Target, an archaeal nucleotidyltransferase domain-containing protein (possibly a single domain of it): MDLQREVVREEMKYFQRLAEYASRIARIAERLLADPNVRVFLFGSAAEGRAIPGASDIDILVVSERAPEGARELAELRVRILSELGDLAAPFEIHIVSPDRFEWYRRRAGKMIAVR

Starting minibinder, 74 residues: MRRRRRREDEEALDAIQRLLFDRGRELRRTIPDPAERARRLVYFLEIVIAEVGVDDPRVRRRLRFYLRILPKAA

Predicted complex (target, then binder):
């Protein structure tokens, strides 16, 4: 079996049900950050409809006043989100930032899709 | 020059993959829960990325590939 084809097959569901999985990530992030005002966005190739399963990541921006600043805390949070999603190998790249940082992303990103 | 850069990038990716396999083997000896082993391996990679400053998305894709074969490793 071609391992790359297996990866594409395993990842296809995330791209096919992108809004559903992004919404799950948003709910998990809201709870783990203990922040009812968290904002979550899709951006990058997935938001623009150009993502290639098996080759593209799905970019998620999580904006919270309670975003940790330390690398260890951020790593722990990313692991917990993917673990609670049920797949540590899911192709989500999760960016967790403070609101000040959101403006920087807004200026550089093309399409951003709000998720709740 | 371009050829050399690609070769260096591939060597770095291979080194990271070897680190992941070695770490995974160590975790199998010390942690019986496969879910906990996977969490620790992802945490390890995120720390390596942060400390080295790697911004190459292929690094995380290599981890995802490894995680998909991990339950099948003896």
């Amino acid at each position: 079996m071609d391992l790359q084809r297996e990866v594409v097959r395993e990842e296809m569901k995330y791209f096919q049900r992108l809004a559903e999985y992004a919404s799950r990530i948003a709910r998990i992030a809201e709870r783990l950050l203990a922040d009812p005002n968290v904002r979550v966005f899709l951006f990058g190739s997935a938001a623009e409809g150009r993502a290639i399963p098996g080759a593209s990541d799905i970019d998620i921006l999580v904006v919270s006043e309670r975003a940790p600043e330390g690398a260890r805390e951020l790593a722990e949070l990313r692991v917990r989100i993917l673990s609670e999603l049920g797949d540590l190998a899911a192709p989500f790249e999760i960016h967790i930032v403070s609101p000040d940082r959101f403006e920087w992303y807004r200026r550089r990103a093309g399409k951003m899709i709000a998720v709740r | 020059m371009r050829r050399r850069r690609r070769r260096e990038d591939e060597e770095a990716l291979d080194a990271i993959q070897r680190l992941l396999f070695d770490r995974g083997r160590e975790l199998r000896r010390t942690i019986p829960d496969p879910a906990e082993r996977a969490r620790r391996l992802v945490y390890f990679l995120e720390i390596v990325i942060a400390e080295v400053g790697v911004d190459d998305p292929r690094v995380r894709r290599r981890l995802r590939f490894y995680l998909r074969i991990l339950p099948k490793a003896a």

The site had two faces. On one, the target offered the nonpolar Ala75, Val79 and Leu88, flanked by Arg72, Glu76 and Arg78. On the other, its Glu6, Glu10, Glu11, Asp57, Asp87 and Glu93 formed an acidic surface around Val7, Ala89 and Pro91. The binder's second helix covered the first face with Arg39, Val42, Tyr43, Glu46 and Ile47, while its third helix met the other with residues including Arg60, Arg61, Arg64, Phe65, Arg68 and Lys72.

All structures and outcomes here were computed, and none came from an assay. Mutations refer to the binder, and each design was built on and compared with the baseline, the best design up to that point.

Y43H/R64K underperformed the starting design in silico by a wide margin. Binder Tyr43 had hydrogen-bonded to target Arg72 and rested on Ala75 and Glu76, while binder Arg64 had formed salt bridges with target Glu11 and Asp57. The variant could not be placed reliably, so the loss could not be traced to either the smaller ring or the switch from guanidinium to amine.

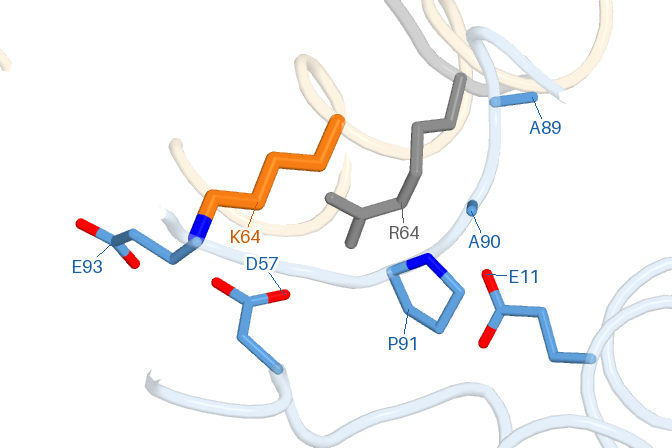
R64K, with the variant laid onto the earlier pose near target Glu11, Asp57 and Pro91, showing the old side chain in gray, the new in orange and target residues in blue. Each close-up shows one of several predicted models, with close polar atoms joined by dashes; some don't hold up in repeat predictions, and the text doesn't count them.

With Y43F/R61A, predicted affinity fell steeply. The mutations removed the hydroxyl that binder Tyr43 offered target Arg72, and the Arg61 side chain that had lain against target Ala55, where the residue made a backbone hydrogen bond. No dependable model of the complex emerged to show which change mattered.

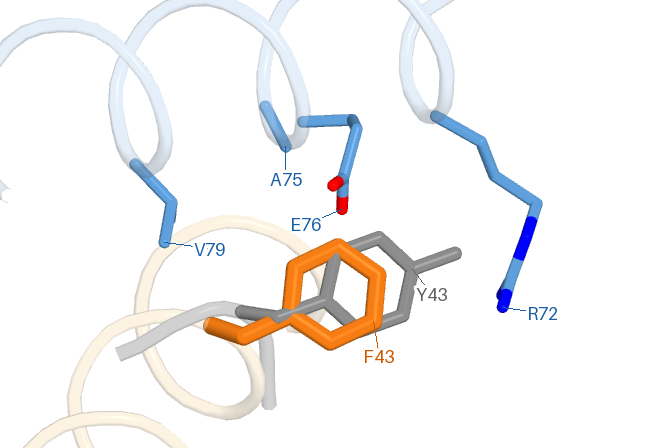
Y43F beside target Arg72, Ala75, Glu76 and Val79.

E46Y/D55E outperformed the baseline in silico and replaced it. Binder Glu46 had touched target Ala75 and formed a salt bridge with Arg78, whereas the tyrosine lay across Ala75, Arg78 and Val79. A broad ring plausibly suited this largely nonpolar surface better than a carboxylate. Binder Arg68 also gained a salt bridge with target Glu11, and binder Arg60 was no longer close to the like charge of target Arg78. Binder loop position 55 made no lasting contact in either form, though its contribution was not tested separately.

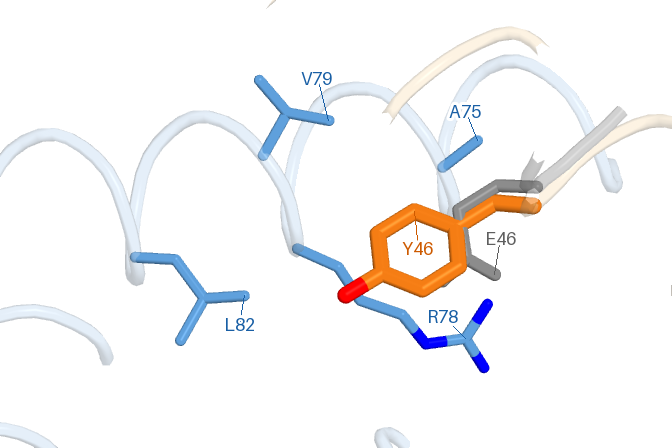
E46Y with target Ala75, Arg78, Val79 and Leu82.

Y43M/K72R was strongly disfavored by the calculation. Binder Met43 kept the tyrosine's contacts with target Ala75 and Glu76 and added Val79, while the new arginine preserved the salt bridges to target Glu6 and Glu10. These contacts did not explain the drop, although a flexible methionine may have been a poor substitute for a rigid ring.

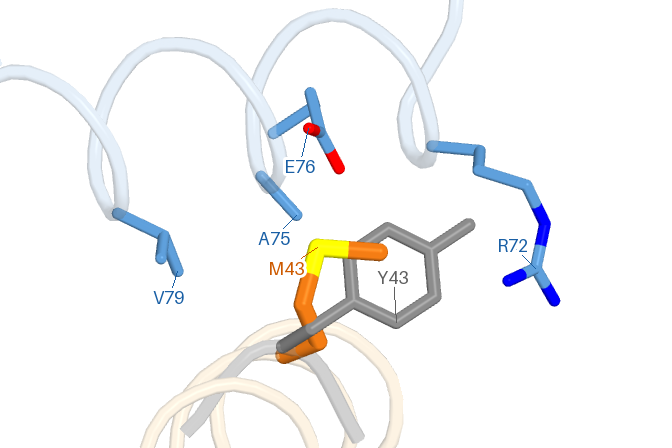
Y43M among target Arg72, Ala75, Glu76 and Val79.

R39K/Y43F was predicted to be tolerated, with essentially no change, and the baseline was kept. Binder Lys39 lay against target Val79 and Leu88 as the arginine had, presumably through its aliphatic stem. Binder Phe43 contacted target Arg72 as well as Ala75 and Glu76, suggesting that the tyrosine hydroxyl was dispensable in this background.

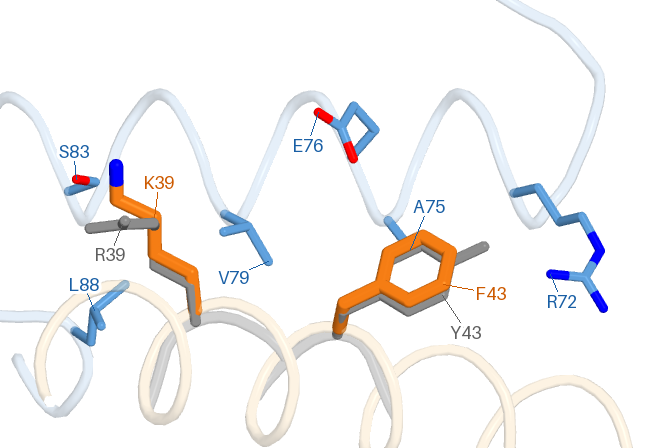
R39K and Y43F facing target Arg72, Ala75, Glu76, Val79 and Leu88.

Predicted affinity decreased sharply with R60Y/R61K. Binder Arg60 had formed a salt bridge with target Glu93, which the tyrosine merely leaned against. Binder Lys61 lost the arginine's hydrogen bond to the backbone of target Gly54 and only grazed Ala55 and Asp57. Removing the charge opposite Glu93 was a plausible cause, but the mutations were not separated.

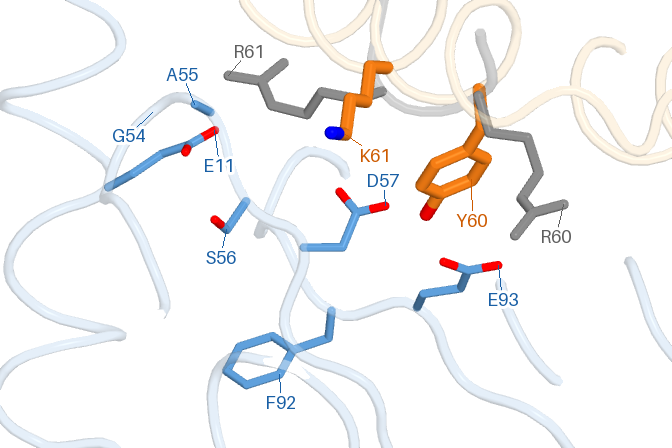
R60Y and R61K near target Gly54, Ala55, Asp57 and Glu93.

Y43M/R60H was predicted to be severely damaging. Binder Met43 still covered target Ala75 and Glu76, but binder His60, probably uncharged, offered target Glu93 a hydrogen bond in place of the salt bridge. Binder Tyr46 also lost touch with target Val79, and binder Arg68 with the charge of target Glu11. Each mutated position had now seen a similar change in another poor design, leaving both under suspicion.

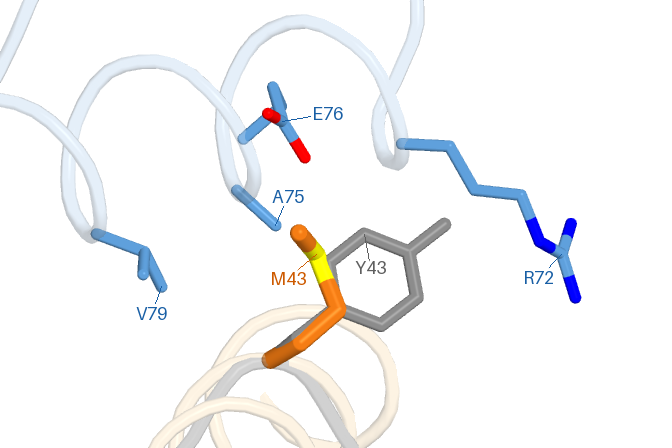
Y43M and the neighboring target residues Arg72, Ala75, Glu76 and Val79.

The calculation heavily disfavored I47Q/R64K. Binder Ile47 had nestled against target Arg72 and Ala75, and binder Arg64 had paired with target Asp57 while resting on Pro91. The variant's placement was too uncertain to interpret. Glutamine put a polar group at a nonpolar contact, and lysine again failed to appear in a well-defined complex, so either could have been responsible.

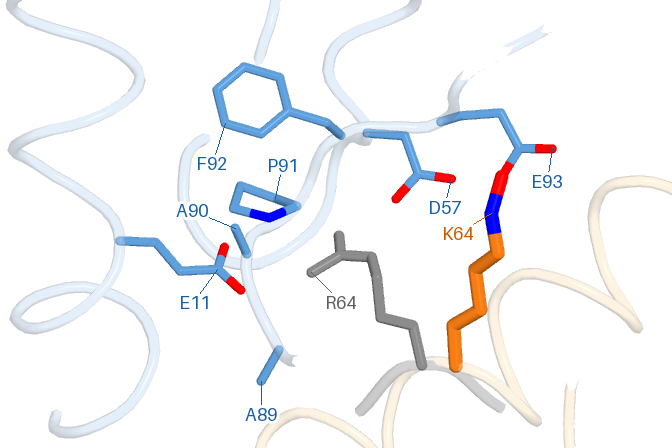
R64K near target Glu11, Asp57, Pro91 and Glu93.

For R60H/R68P, predicted affinity fell far below the baseline. Binder Arg68 had formed salt bridges with target Glu10, Glu11 and Asp87, hydrogen-bonded to the Ala89 backbone and touched Val7. Proline could not supply that polar network and was liable to distort the helix, while histidine gave up the full charge facing target Glu93. No trustworthy binding mode was found.

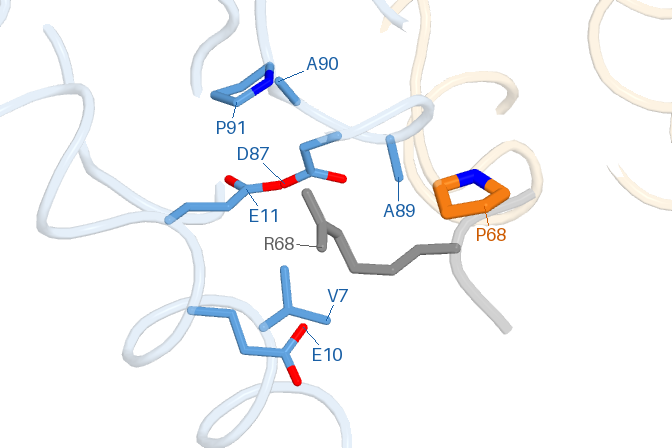
R68P, with the variant laid onto the earlier pose beside target Val7, Glu10, Glu11, Asp87 and Ala89.

Y46R/R61K underperformed badly in silico. Binder Arg46 left the tyrosine's place on target Ala75 and Arg78, instead contacting Val79 and Leu82 and hydrogen-bonding to the backbone of Leu88 and Ala90. The binder shifted, pulling its Arg39 and Val42 off target Val79, and its Lys61 touched target Ala55 without the former hydrogen bond to Gly54. Repulsion between the new arginine and target Arg78 may have driven the rearrangement.

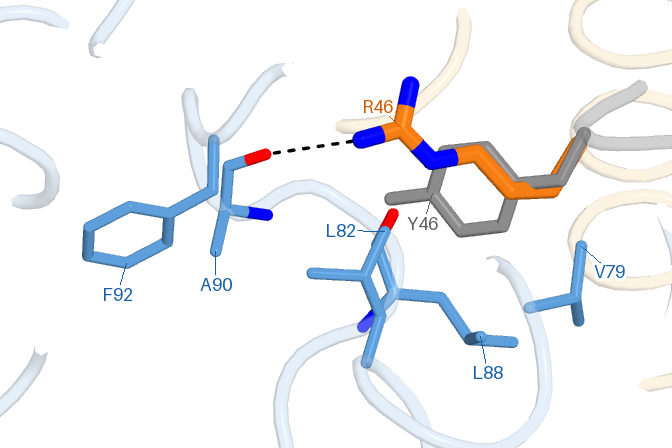
Y46R, with the old binder laid onto the new pose near target Val79, Leu82, Leu88 and Ala90.

Predicted affinity rose with Y43F/R60K, which became the baseline. Binder Phe43 added target Arg72 to the tyrosine's contacts with Ala75 and Glu76, and binder Lys60 kept the salt bridge to target Glu93 that tyrosine and histidine had lost. Binder Arg61 also regained its hydrogen bond to the target's Ala55 backbone. Because Y43F had been neutral alongside R39K, the lysine at position 60 may have helped, but neither mutation was tested alone.

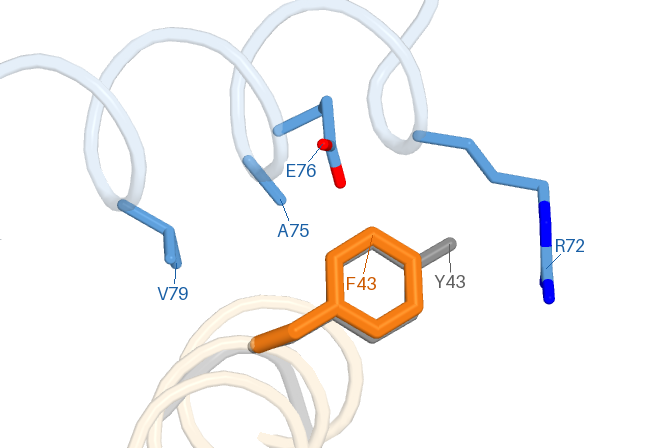
Y43F against target Arg72, Ala75, Glu76 and Val79.

R61L/R68N brought a large decrease in predicted affinity. Binder Leu61 stayed against target Ala55, though without the hydrogen bond. Binder Asn68 only brushed target Val7 and Ala89, and the salt bridges to Glu10, Glu11 and Asp87 vanished. A short, neutral amide seemed unable to serve this acidic cluster, making position 68 the likelier source of the loss.

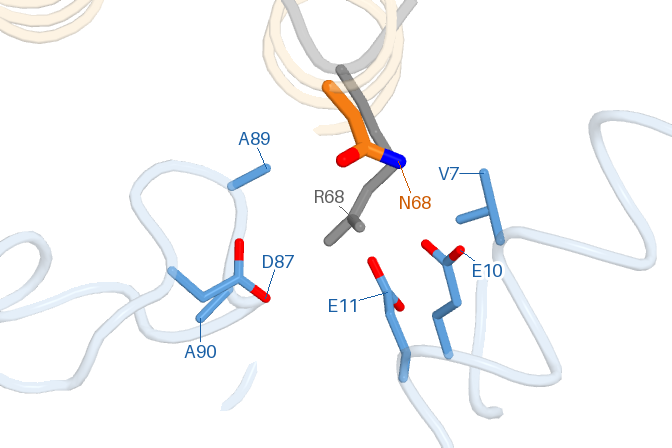
R68N facing target Val7, Glu10, Glu11, Asp87 and Ala89.

Y46V/R68Y was strongly disfavored by the calculation. Valine had much less surface than binder Tyr46 had spread over target Ala75, Arg78 and Val79, and the tyrosine replacing binder Arg68 brought bulk but no charge to target Glu10, Glu11 and Asp87. Both helices were probably compromised, although the modelled complex was too uncertain to confirm it.

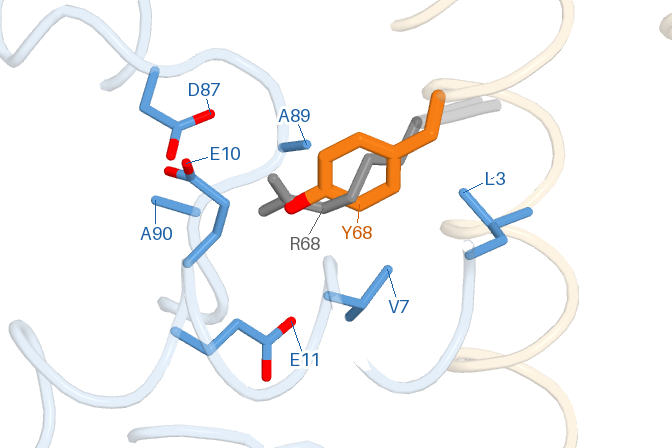
R68Y with target Val7, Glu10, Glu11, Asp87 and Ala89.

R39W/R68T was predicted to be highly damaging. A bulky indole replaced the slender binder Arg39 beside target Val79 and Leu88, and a short threonine replaced binder Arg68 at the acidic cluster. With no reliable placement, the tryptophan could not be judged, but the result matched the earlier losses of Arg68.

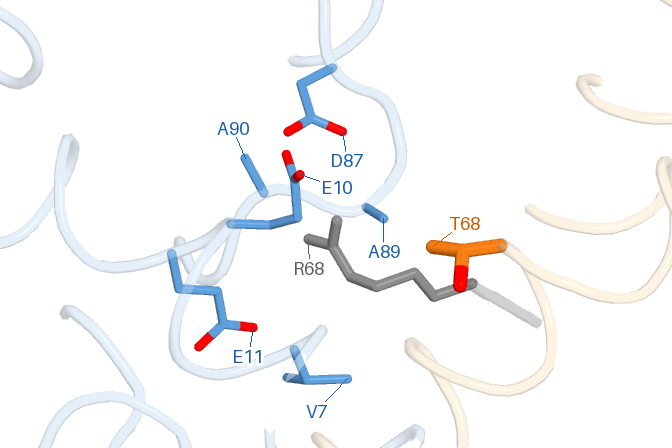
R68T near target Val7, Glu10, Glu11, Asp87 and Ala89.

A38N/R64I fell far short of the baseline in predicted affinity. Binder Asn38 made fuller contact with target Leu88 than the alanine had. Binder Ile64, however, retained only target Ala89, losing Pro91 and the salt bridges to Glu11 and Asp57. Binder Arg61 took over those acidic partners and released the target's Ala55 backbone, which apparently did not compensate.

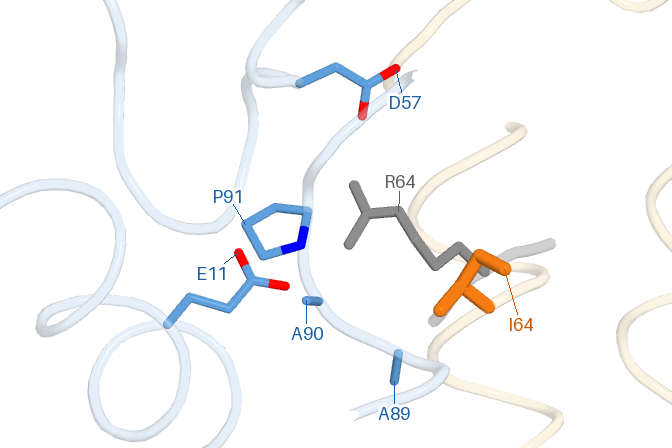
R64I beside target Glu11, Asp57, Ala89 and Pro91.

In silico, R39H/R68A greatly underperformed. Binder His39 kept target Val79 and gained a hydrogen bond to Glu76, but no longer touched Leu88. Binder Ala68 made no persistent contact with the target. The disappearance of the arginine's whole network was the more probable cause, given the other variants at position 68.

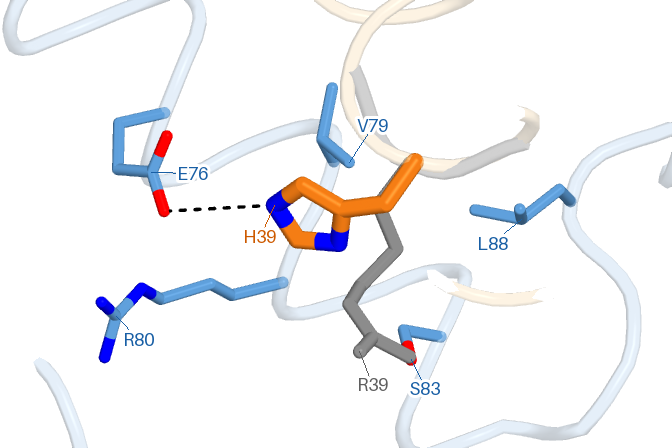
R39H among target Glu76, Val79 and Leu88.

Predicted affinity decreased substantially with F43Y/Y46E, which restored the starting residues at both positions. Binder Tyr43 kept the ring's contacts and hydrogen-bonded to target Arg72. Binder Glu46 recovered its salt bridge with target Arg78 but left Ala75 and Val79 uncovered. Since tyrosine and phenylalanine had seemed nearly interchangeable at position 43, the result suggested that aromatic coverage at 46 was worth more than the ion pair.

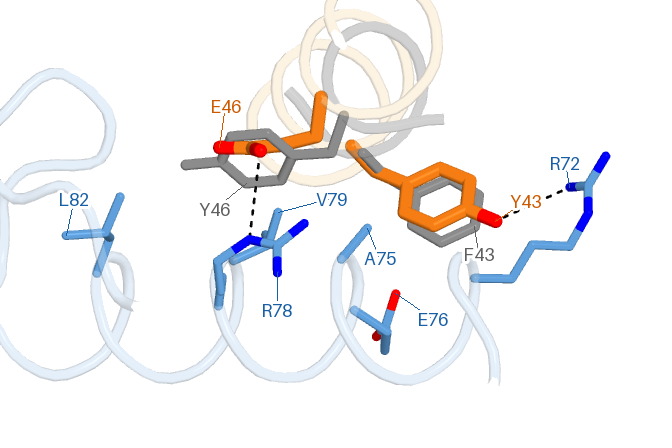
F43Y and Y46E with target Arg72, Ala75, Glu76, Arg78 and Val79.

G24S/R61A was predicted to be advantageous and was adopted as the baseline. Position 24, in the binder's first helix, had no sustained target contact before or after, though serine may have steadied the helix relative to glycine. Binder Ala61 gave up the hydrogen bond to target Ala55 and only skimmed Ala55 and Asp57, while binder Lys72 settled against target Leu3 and Glu6. These contacts did not clearly explain the gain. Notably, Phe43 and Ala61 had fared very poorly together in the starting design, so their effect evidently depended on the surrounding sequence.

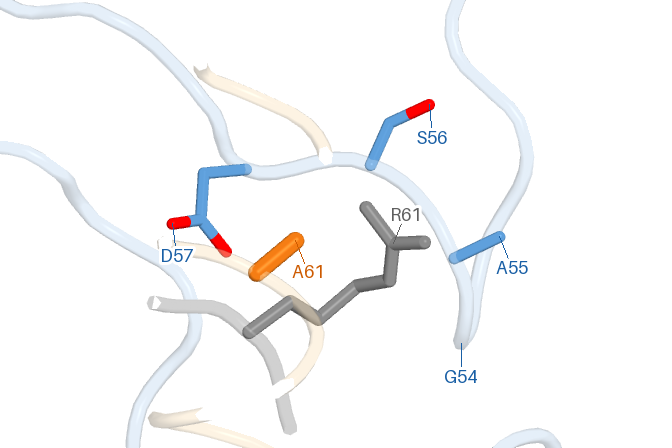
R61A next to target Gly54, Ala55, Ser56 and Asp57.

With R64G/K72A, predicted affinity fell sharply. Binder Gly64 lost the salt bridges to target Asp57 and Glu93 and the contact with Pro91, while binder Ala72 lost those to target Glu6 and Glu10. The binder shifted, and although its Lys60 picked up target Asp57, its Arg68 let go of target Val7 and Glu11. The lost charges, perhaps compounded by a helix-weakening glycine, probably loosened the third helix's hold.

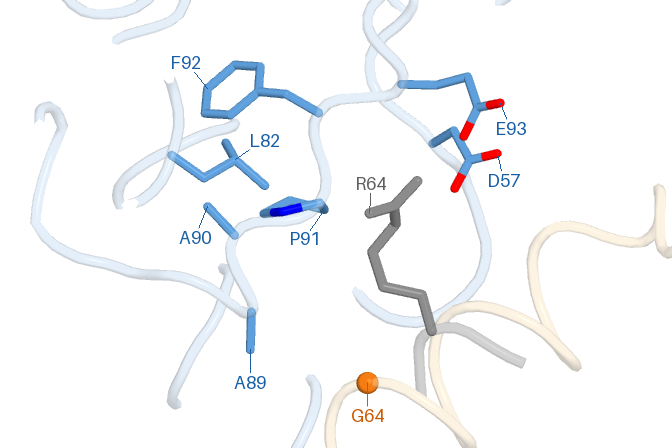
R64G near target Asp57, Ala89, Pro91 and Glu93.

The best design overall carried G24S/Y43F/E46Y/D55E/R60K/R61A. It far outperformed the starting design in silico, and its interface was modelled with confidence.

Final sequence: MRRRRRREDEEALDAIQRLLFDRSRELRRTIPDPAERARRLVFFLYIVIAEVGVEDPRVKARLRFYLRILPKAA

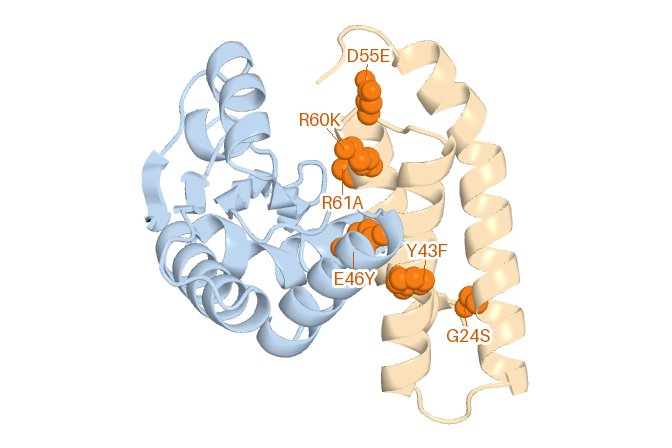
The whole final complex, with the target in pale blue, the binder in pale orange and side chains that differ from the start as orange spheres.

On the face around target Ala75, Val79 and Leu88, the predictions favored broad nonpolar coverage. That meant tyrosine at binder position 46 and an aromatic ring at 43, either phenylalanine or tyrosine, supported by Val42, Ile47 and the long stem of arginine or lysine at 39. Designs with glutamate, arginine or valine at 46, or methionine or histidine at 43, did worse.

On the acidic face, the predictions favored long, positively charged side chains on the binder's third helix: lysine or arginine at 60 for target Glu93, Arg64 for target Asp57 and Glu93, Arg68 for target Glu10, Glu11 and Asp87, and Lys72 for target Glu6 and Glu10. Binder Phe65 and Ile69 covered target Val7 and Leu3 alongside them, and position 61 did not need a charge in the final background. The clearest things to avoid were neutral residues at 60 and any replacement of Arg64 or Arg68, even lysine at 64. Because every mutation was tested with a partner, these preferences rested on recurring patterns in the predictions rather than on isolated effects.